The target is a bacterial nucleotidyltransferase family protein.

Target sequence: MRYCNALVEGFRVENQTVLSKAFIKQTLLDNRQTLRKYGVKRIGLFGSYVRGTATVASDIDFLVELERLTFRDYMGLALFLEDLFQKDVDLVTPTSIKPGFKPYIEKEIEYVTEL

Starting minibinder sequence: DKKKRIVIKFLKIFRKRFSKGRLSRDFMIRMFREMAEELDFDSDEFEEFLESSDDDDDEEFFEAFEVLLEKYIKKL

Predicted starting complex, target first:
């Protein structure tokens, strides 16, 4: 009977790695021209990746301030970020958040500087 | 079809955000209208739904929103 744990783990490593907070922030900064193309004024990281509780199943939670809230820019940015990180993203804008959750996000938000 | 894939992804994103309790009704309305304009849909059925919707039941609102998007996907 043959068992190939390395092959199964190889597939998972390529598609299921938990990204570090530092890598996410640096990757956003490296792509700042594309972010500006979508109208990003400011972008920050919150949720499990900031708290250190992210798993391979965790979405990356971004708070984004856009110059214009349009379907094209919102969807374009969401798709770009999902492709860039190979993970689902939760792309939240200030106006899309229910008021009761806003203070909790503001307490943990970590913005990417120098965009 | 590119339009179909875009609408499918839009629905997927909004389902996930709704399940997390992080999706306001106003944002859903705004984004549906923007999508309809960008993709050149007729939004009359959605606007009619808005006139009859109950402001207090976000789950019922989101369920109807899903049904409308799925109808559009089916036509594409």
């Amino acid at each position: 009977m043959r068992y190939c744990n390395a092959l199964v783990e190889g597939f998972r490593v390529e598609n299921q790695t938990v990204l570090s907070k530092a890598f996410i922030k640096q990757t956003l900064l490296d792509n700042r021209q594309t972010l500006r193309k979508y109208g990003v004024k400011r972008i920050g990281l919150f949720g499990s990746y900031v708290r250190g509780t992210a798993t391979v199943a965790s979405d990356i939670d971004f708070l984004v301030e856009l110059e214009r809230l349009t379907f094209r820019d919102y969807m374009g940015l969401a798709l770009f970020l999902e492709d860039l990180f190979q993970k689902d993203v939760d792309l939240v804008t200030p106006t899309s958040i229910k008021p009761g959750f806003k203070p909790y996000i503001e307490k943990e938000i970590e913005y990417v500087t120098e965009l | 079809d590119k339009k179909k894939r875009i609408v499918i992804k839009f629905l997927k994103i909004f389902r996930k955000r709704f399940s997390k309790g992080r999706l306001s009704r106003d944002f859903m309305i705004r984004m549906f209208r923007e999508m309809a304009e960008e993709l050149d849909f007729d939004s009359d059925e959605f606007e009619e739904f808005l006139e009859s919707s109950d402001d207090d039941d976000d789950e019922e609102f989101f369920e109807a929103f899903e049904v409308l998007l799925e109808k559009y996907i089916k036509k594409l």

Nothing was tested in the laboratory: all structures and effects on binding are computational predictions.

## Mutant 1: Glu34Gln

Glu34Gln, in the binder's second helix, left predicted affinity essentially unchanged. The glutamate had rested against target Phe71, whereas glutamine touched Thr70 and hydrogen-bonded to the backbone of Leu69 and Phe71. These bonds may only have replaced bonds to water, and the starting design was retained.

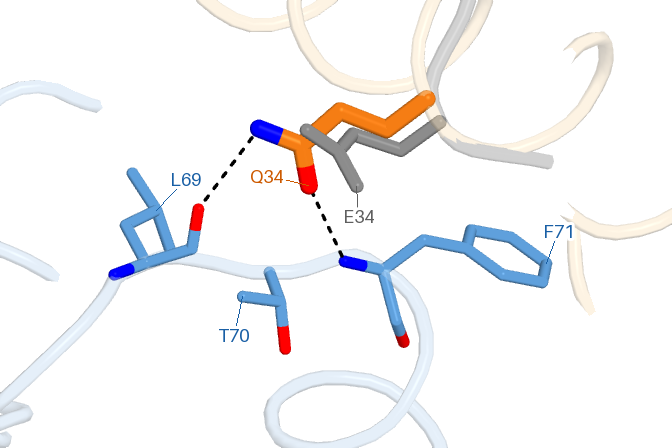
Glu34Gln beside target Leu69, Thr70 and Phe71, with the old side chain in gray, the new in orange and target residues in blue. These views use one predicted model apiece and draw its polar contacts as dashes; the text follows the consensus of the predictions, so the two can differ.

## Mutant 2: Lys16Arg and Glu38Phe

Together, Lys16Arg and Glu38Phe were expected to enhance affinity. In the first helix, Lys16 had formed salt bridges with target Asp59 and Asp88. Arginine kept these and also reached Glu82 and the backbone of Val89, as suits a broad, charged group with several hydrogen-bond donors. In the second helix, Phe38 lay against target Phe71 and Arg72, as the glutamate had. Although their contributions could not be separated, both changes were carried forward.

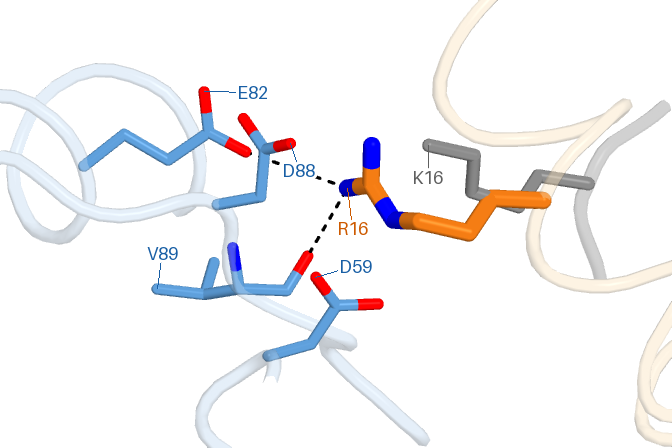
Lys16Arg with target Asp59, Glu82, Asp88 and Val89.

## Mutant 3: Phe10Trp and Lys20Tyr

The first-helix changes Phe10Trp and Lys20Tyr gave a much poorer predicted binder than the best design so far. Tryptophan preserved the contacts of Phe10 with target Phe71 and Met75. Tyrosine, however, gave up the salt bridges from Lys20 to target Asp59, Asp61 and Asp90 and merely brushed Phe101. Removing a positive charge from this acidic cluster was a plausible cause, though the bulkier tryptophan may have contributed.

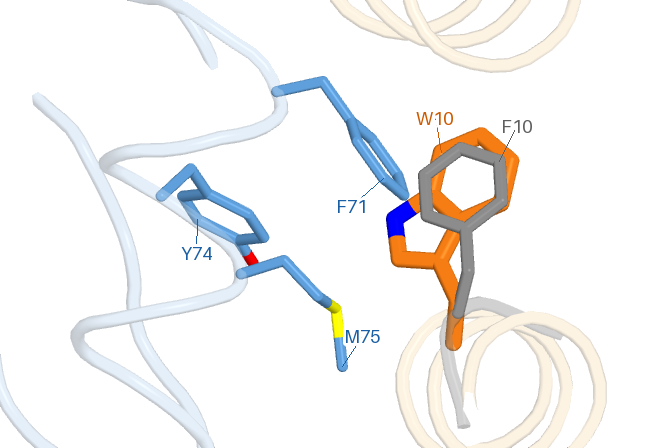
Phe10Trp with target Phe71, Tyr74 and Met75.

## Mutant 4: Arg5Leu and Lys20Trp

With Arg5Leu and Lys20Trp, the binder was predicted to bind far more weakly. Position 5, early in the first helix, had no stable contact with the target before or after. Trp20 found no lasting partner to replace the lysine's salt bridges, and binder Arg17 lost hydrogen bonds to target Tyr74 and Leu91. This second loss on replacing Lys20 supported a need for its charge, although neither mutant tested it alone.

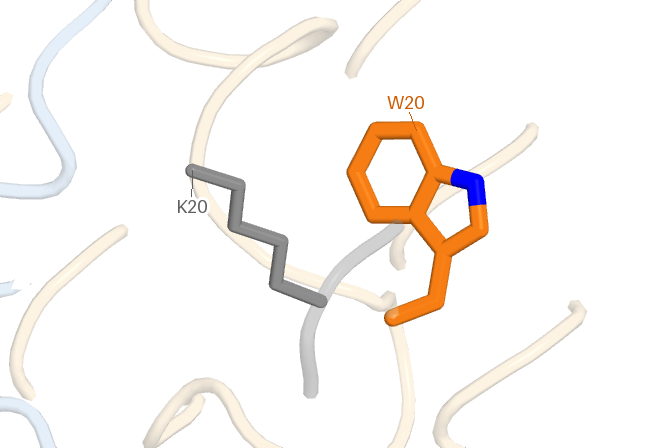
Lys20Trp, with the old binder superimposed on the new pose and no target residue near enough to draw.

## Mutant 5: Ser24Thr

Ser24Thr made no appreciable difference to predicted binding. In the loop after the binder's first helix, serine had only grazed target Thr95, Ser96 and Lys98. Threonine, larger by a methyl group, settled against Ser96 and Lys98, but this apparently added too little to matter, and the change was not kept.

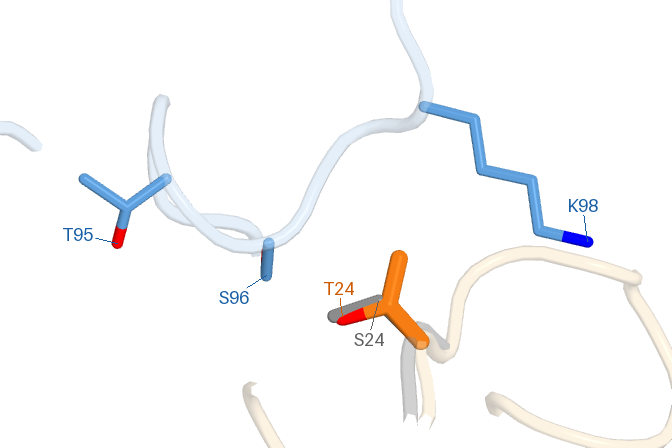
Ser24Thr with target Thr95, Ser96 and Lys98.

## Mutant 6: Ser24Thr and Asp56Leu

Combining Ser24Thr with Asp56Leu also left expected affinity about level with the best design so far. Threonine now touched target Ile97 as well as Ser96 and Lys98, while position 56, in another binder loop, made no persistent contact as either residue. Neither change was adopted.

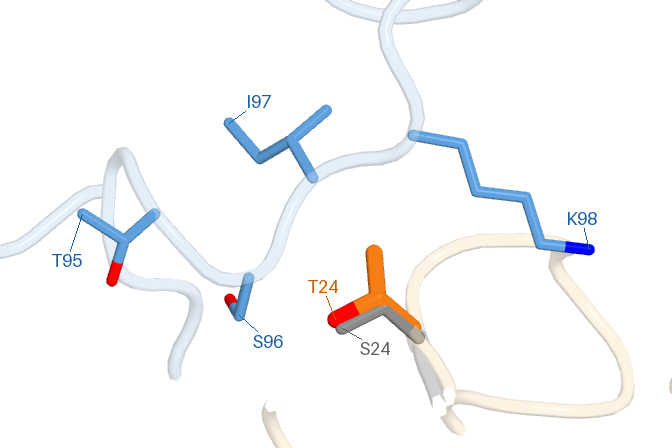
Ser24Thr with target Thr95, Ser96, Ile97 and Lys98.

## Mutant 7: Met31Phe

Met31Phe, in the second helix, was expected to reduce affinity sharply. Methionine had fitted against target Leu69, Phe71 and Tyr74. Phenylalanine kept these neighbours and added Thr70, while binder Glu34 shifted from packing on Phe71 to bonding with its backbone. The contacts alone did not explain so large a loss; a rigid ring may have fitted poorly where a flexible chain could adapt.

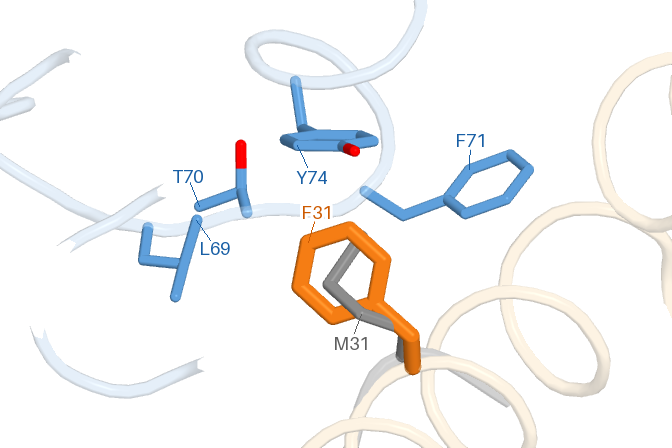
Met31Phe with target Leu69, Thr70, Phe71 and Tyr74.

## Mutant 8: Arg17Met

The first-helix mutant Arg17Met was a better predicted binder. Arginine had made a salt bridge with target Asp90, touched Val92 and hydrogen-bonded to Tyr74, Ser96 and the Leu91 backbone. Methionine simply packed against Asp90, but binder Arg16 now formed a salt bridge to that aspartate, and binder Ile6 reached target Leu79. One reading was that burying Arg17 in partly nonpolar surroundings had cost more than its bonds repaid. This became the best design so far.

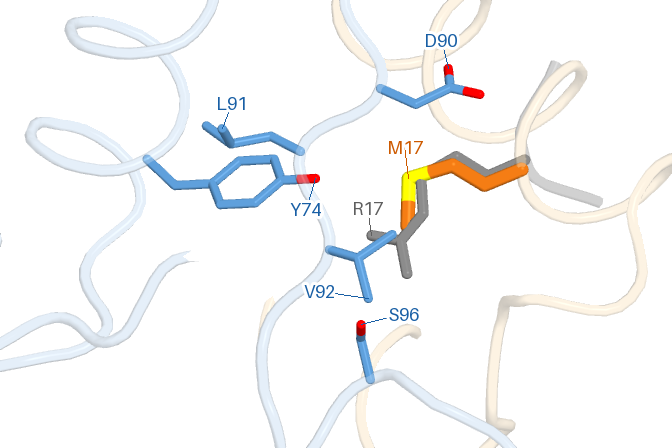
Arg17Met with target Tyr74, Asp90, Leu91, Val92 and Ser96.

## Mutant 9: Arg5Tyr and Ile13Met

Adding Arg5Tyr and Ile13Met produced a design predicted to bind more tightly still. Tyr5 made only glancing contact with target Leu79, where arginine had had no steady partner. Further along the first helix, Ile13 had touched only target Met75, whereas the longer, unbranched methionine also reached Tyr74, Ala78, Asp90 and Leu91. Binder Phe14 and Met17 gained contacts with target Tyr74 and Val92, respectively, though some others were lost. Better filling of this largely hydrophobic site was the likelier explanation, but it was not tested alone, and both changes were kept.

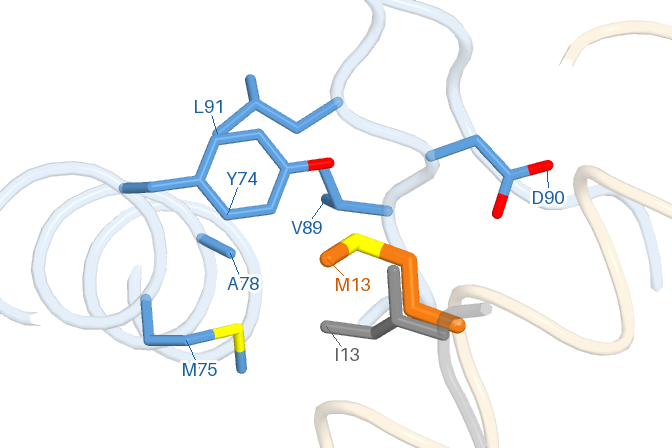
Ile13Met with target Tyr74, Met75, Ala78, Asp90 and Leu91.

## Mutant 10: Glu60Asp

Predicted affinity was indifferent to Glu60Asp, in the binder's fourth helix. Neither side chain engaged the target consistently, and shortening it preserved the charge. Glutamate was retained.

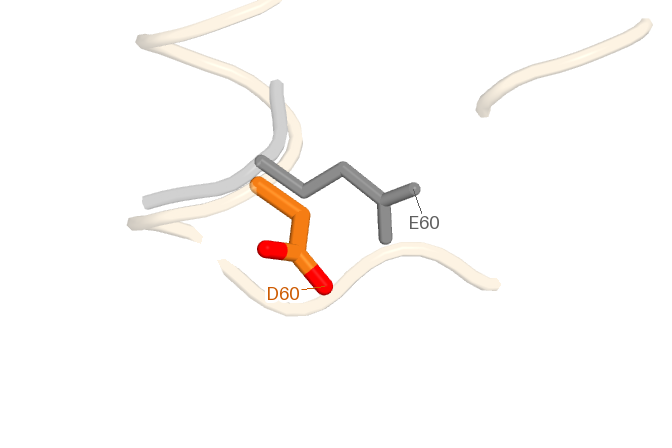
Glu60Asp, with no target residue close enough to be shown.

## Mutant 11: Arg22Ile and Phe38Ile

The pair Arg22Ile and Phe38Ile was predicted to bind about as well as the best design so far. In the binder's loop, Arg22 had paired with target Asp61 and Asp90 and leaned on Phe46 and Phe101. Isoleucine instead packed against Val92 and Phe101, and its backbone bonded to that of Lys98, perhaps offsetting the lost salt bridges. Ile38 still touched target Phe71 but no longer Arg72. The pair was set aside.

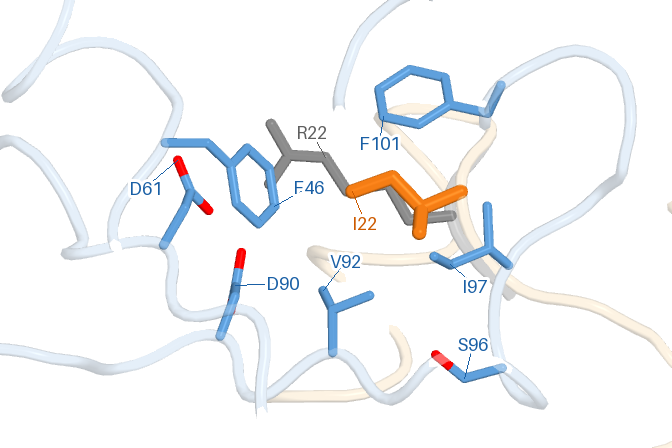
Arg22Ile with target Phe46, Asp61, Asp90, Val92 and Phe101.

## Mutant 12: Phe38Asp

Phe38Asp neither enhanced nor reduced expected affinity appreciably. Aspartate lost the contact with target Arg72 but stayed against Phe71, which binder Leu39 now touched too. Phe38 was kept, though tolerance of so different a residue suggested that its ring contributed little.

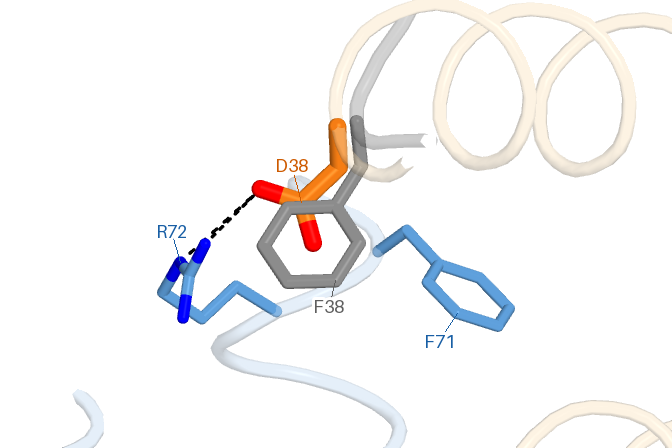
Phe38Asp with target Phe71 and Arg72.

## Mutant 13: Arg16Phe and Glu34Tyr

Introducing Arg16Phe and Glu34Tyr yielded a poorer predicted binder. Arg16 had by now been forming salt bridges with target Glu82, Asp88 and Asp90 and bonding to the Val89 backbone; phenylalanine could only lie against Asp59 and Asp90. Tyr34 stayed on target Phe71 and exchanged Thr70 for Leu69. The lost charge pairing seemed the more probable cause.

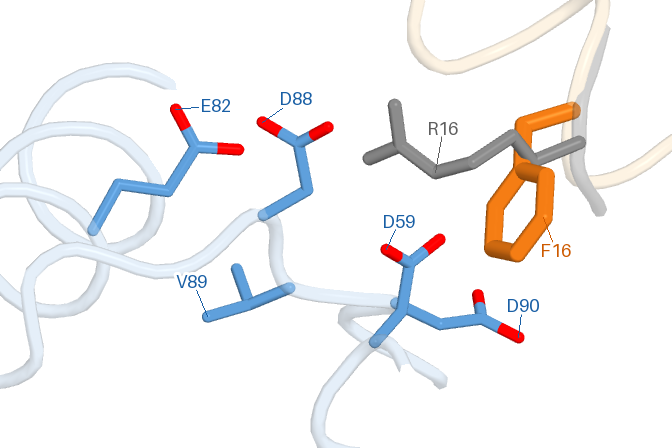
Arg16Phe with target Asp59, Glu82, Asp88, Val89 and Asp90.

## Mutant 14: Arg16Val and Asp58Val

Arg16Val with Asp58Val was expected to reduce affinity greatly. Short and uncharged, Val16 scarcely reached target Asp59 and Asp90 and made none of the arginine's bonds. In the fourth helix, Val58 lost the aspartate's salt bridge to target Lys98. Binder Lys9 picked up target Asp88, but this apparently could not compensate for losses at two separate sites.

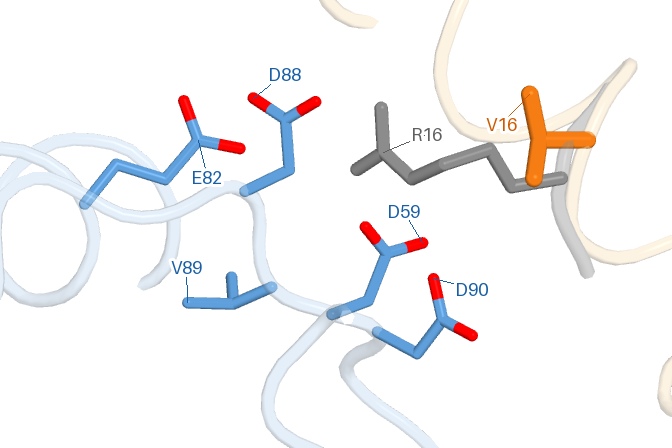
Arg16Val with target Asp59, Glu82, Asp88, Val89 and Asp90.

## Mutant 15: Lys9Ile and Arg16Val

The mutant carrying Lys9Ile and Arg16Val was predicted to bind more weakly than the best design so far. In the first helix, Ile9 kept the contact with target Leu79 and added Met75, but surrendered the salt bridge to Glu82. Val16 again lost the arginine's bonds, and binder Met17 came away from target Asp90 and Val92. The decline was smaller than in mutant 14, hinting that Asp58 mattered or that Ile9 offered some compensation.

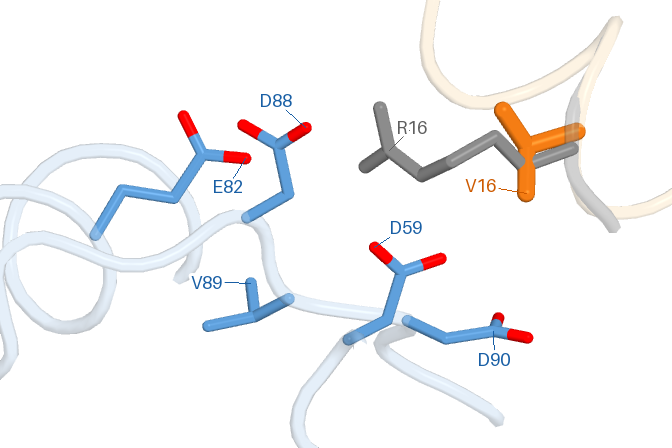
Arg16Val, from the mutant with Lys9Ile, beside target Asp59, Glu82, Asp88 and Asp90.

## Mutant 16: Met17Leu

Met17Leu had little effect on predicted binding. Methionine had spanned target Asp90, Leu91 and Val92, while leucine touched only Asp90, and binder Arg22 lost its salt bridge to that residue. Methionine was retained, but the result suggested that a medium-sized nonpolar side chain mattered more here than its exact contacts.

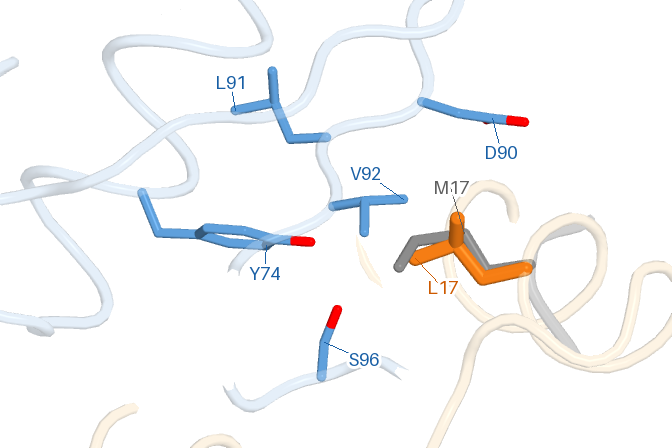
Met17Leu with target Tyr74, Asp90, Leu91 and Val92.

## Mutant 17: Arg16Lys and Arg30His

Expected affinity held roughly steady with Arg16Lys and Arg30His, which were not carried forward. Lysine paired with target Asp59 and Asp88 in place of the arginine's wider network. In the second helix, His30 reproduced both the packing of Arg30 on target Leu69 and its hydrogen bond to that residue's backbone. Set against the phenylalanine and valine mutants, this pointed to positive charge as the main requirement at position 16.

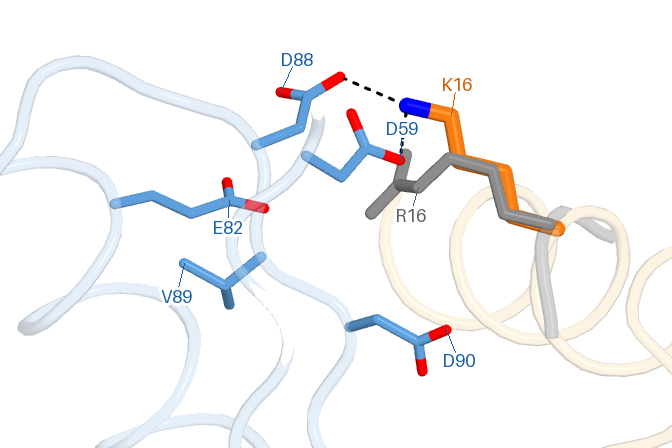
Arg16Lys with target Asp59, Glu82, Asp88 and Asp90.

## Mutant 18: Met13Tyr and Leu23Gln

A far poorer predicted binder resulted from Met13Tyr and Leu23Gln. Tyrosine still touched target Met75 and Ala78 and hydrogen-bonded to Glu82 and the Ala78 backbone, but lost the methionine's contacts with Tyr74, Asp90 and Leu91. Binder Phe14 also parted from target Tyr74. In the loop, Leu23 had hardly met the target, whereas glutamine bonded to Ser96 and the Leu91 backbone. The new hydrogen bonds apparently did not make up for lost packing, although either change could have been responsible.

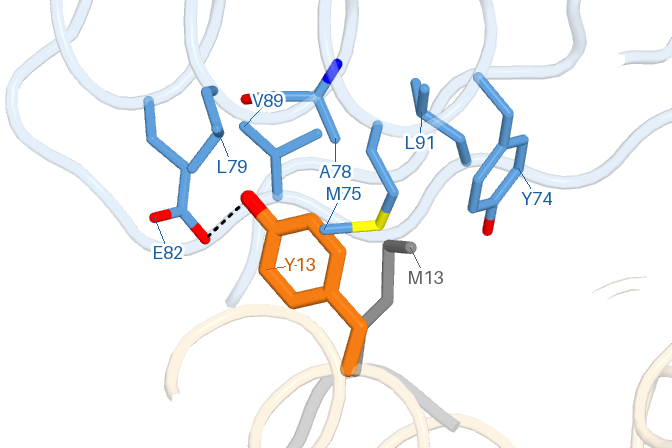
Met13Tyr with target Tyr74, Met75, Ala78, Glu82 and Leu91.

## Mutant 19: Arg30Phe and Phe38Glu

Arg30Phe and Phe38Glu together left predicted binding much as it was. Phe30 stayed against target Leu69 but could not bond to its backbone. Glu38 kept the contacts with target Phe71 and Arg72 and added a salt bridge to the latter. Both positions appeared permissive, and neither change was kept.

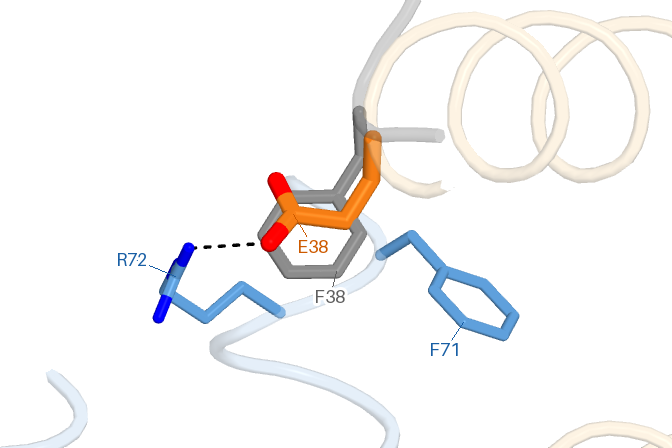
Phe38Glu with target Phe71 and Arg72.

## The final design

The best design overall was mutant 9, which carried Arg5Tyr, Ile13Met, Lys16Arg, Arg17Met and Glu38Phe. It was predicted to bind far more tightly than the starting design, with a confidently modelled interface.

Final sequence: DKKKYIVIKFLKMFRRMFSKGRLSRDFMIRMFREMAEFLDFDSDEFEEFLESSDDDDDEEFFEAFEVLLEKYIKKL

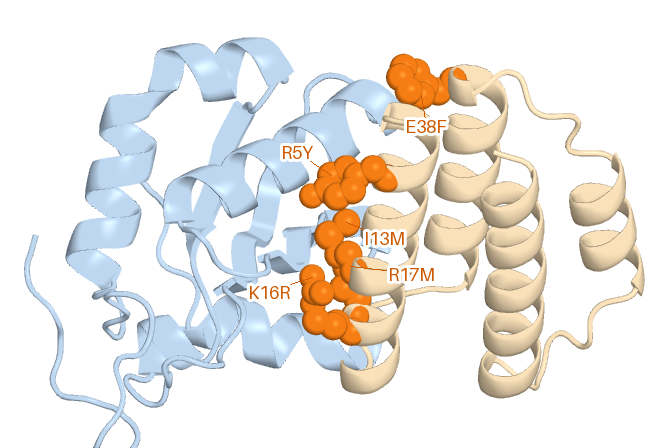
The final complex, with the target in pale blue, the binder in pale orange and side chains that differ from the start as orange spheres.

## What the predictions favored

The predictions favored nonpolar packing on the target surface around Leu69, Phe71, Tyr74 and Met75, supplied by binder Ile6, Phe10, Met13, Phe14, Phe27, Met31 and Met35, although several of these were never varied. Flexible methionine suited positions 13 and 31, and methionine or leucine suited position 17, where methionine outperformed arginine. Aromatic rings were best avoided at position 31 and probably at 13.

Beside this surface, the target's acidic residues Asp59, Asp61, Glu82, Asp88 and Asp90 appeared to call for positive charge: arginine or lysine at binder position 16, and lysine at 20. Every mutant with an uncharged residue at either position was a poorer predicted binder, though each carried a second change. Binder Asp58, opposite target Lys98, may also be worth preserving. Positions 22, 24, 30, 34, 38, 56 and 60 accepted substitutions without predicted benefit, and extra hydrogen bonds or contacts were not in themselves a reliable sign of higher predicted affinity.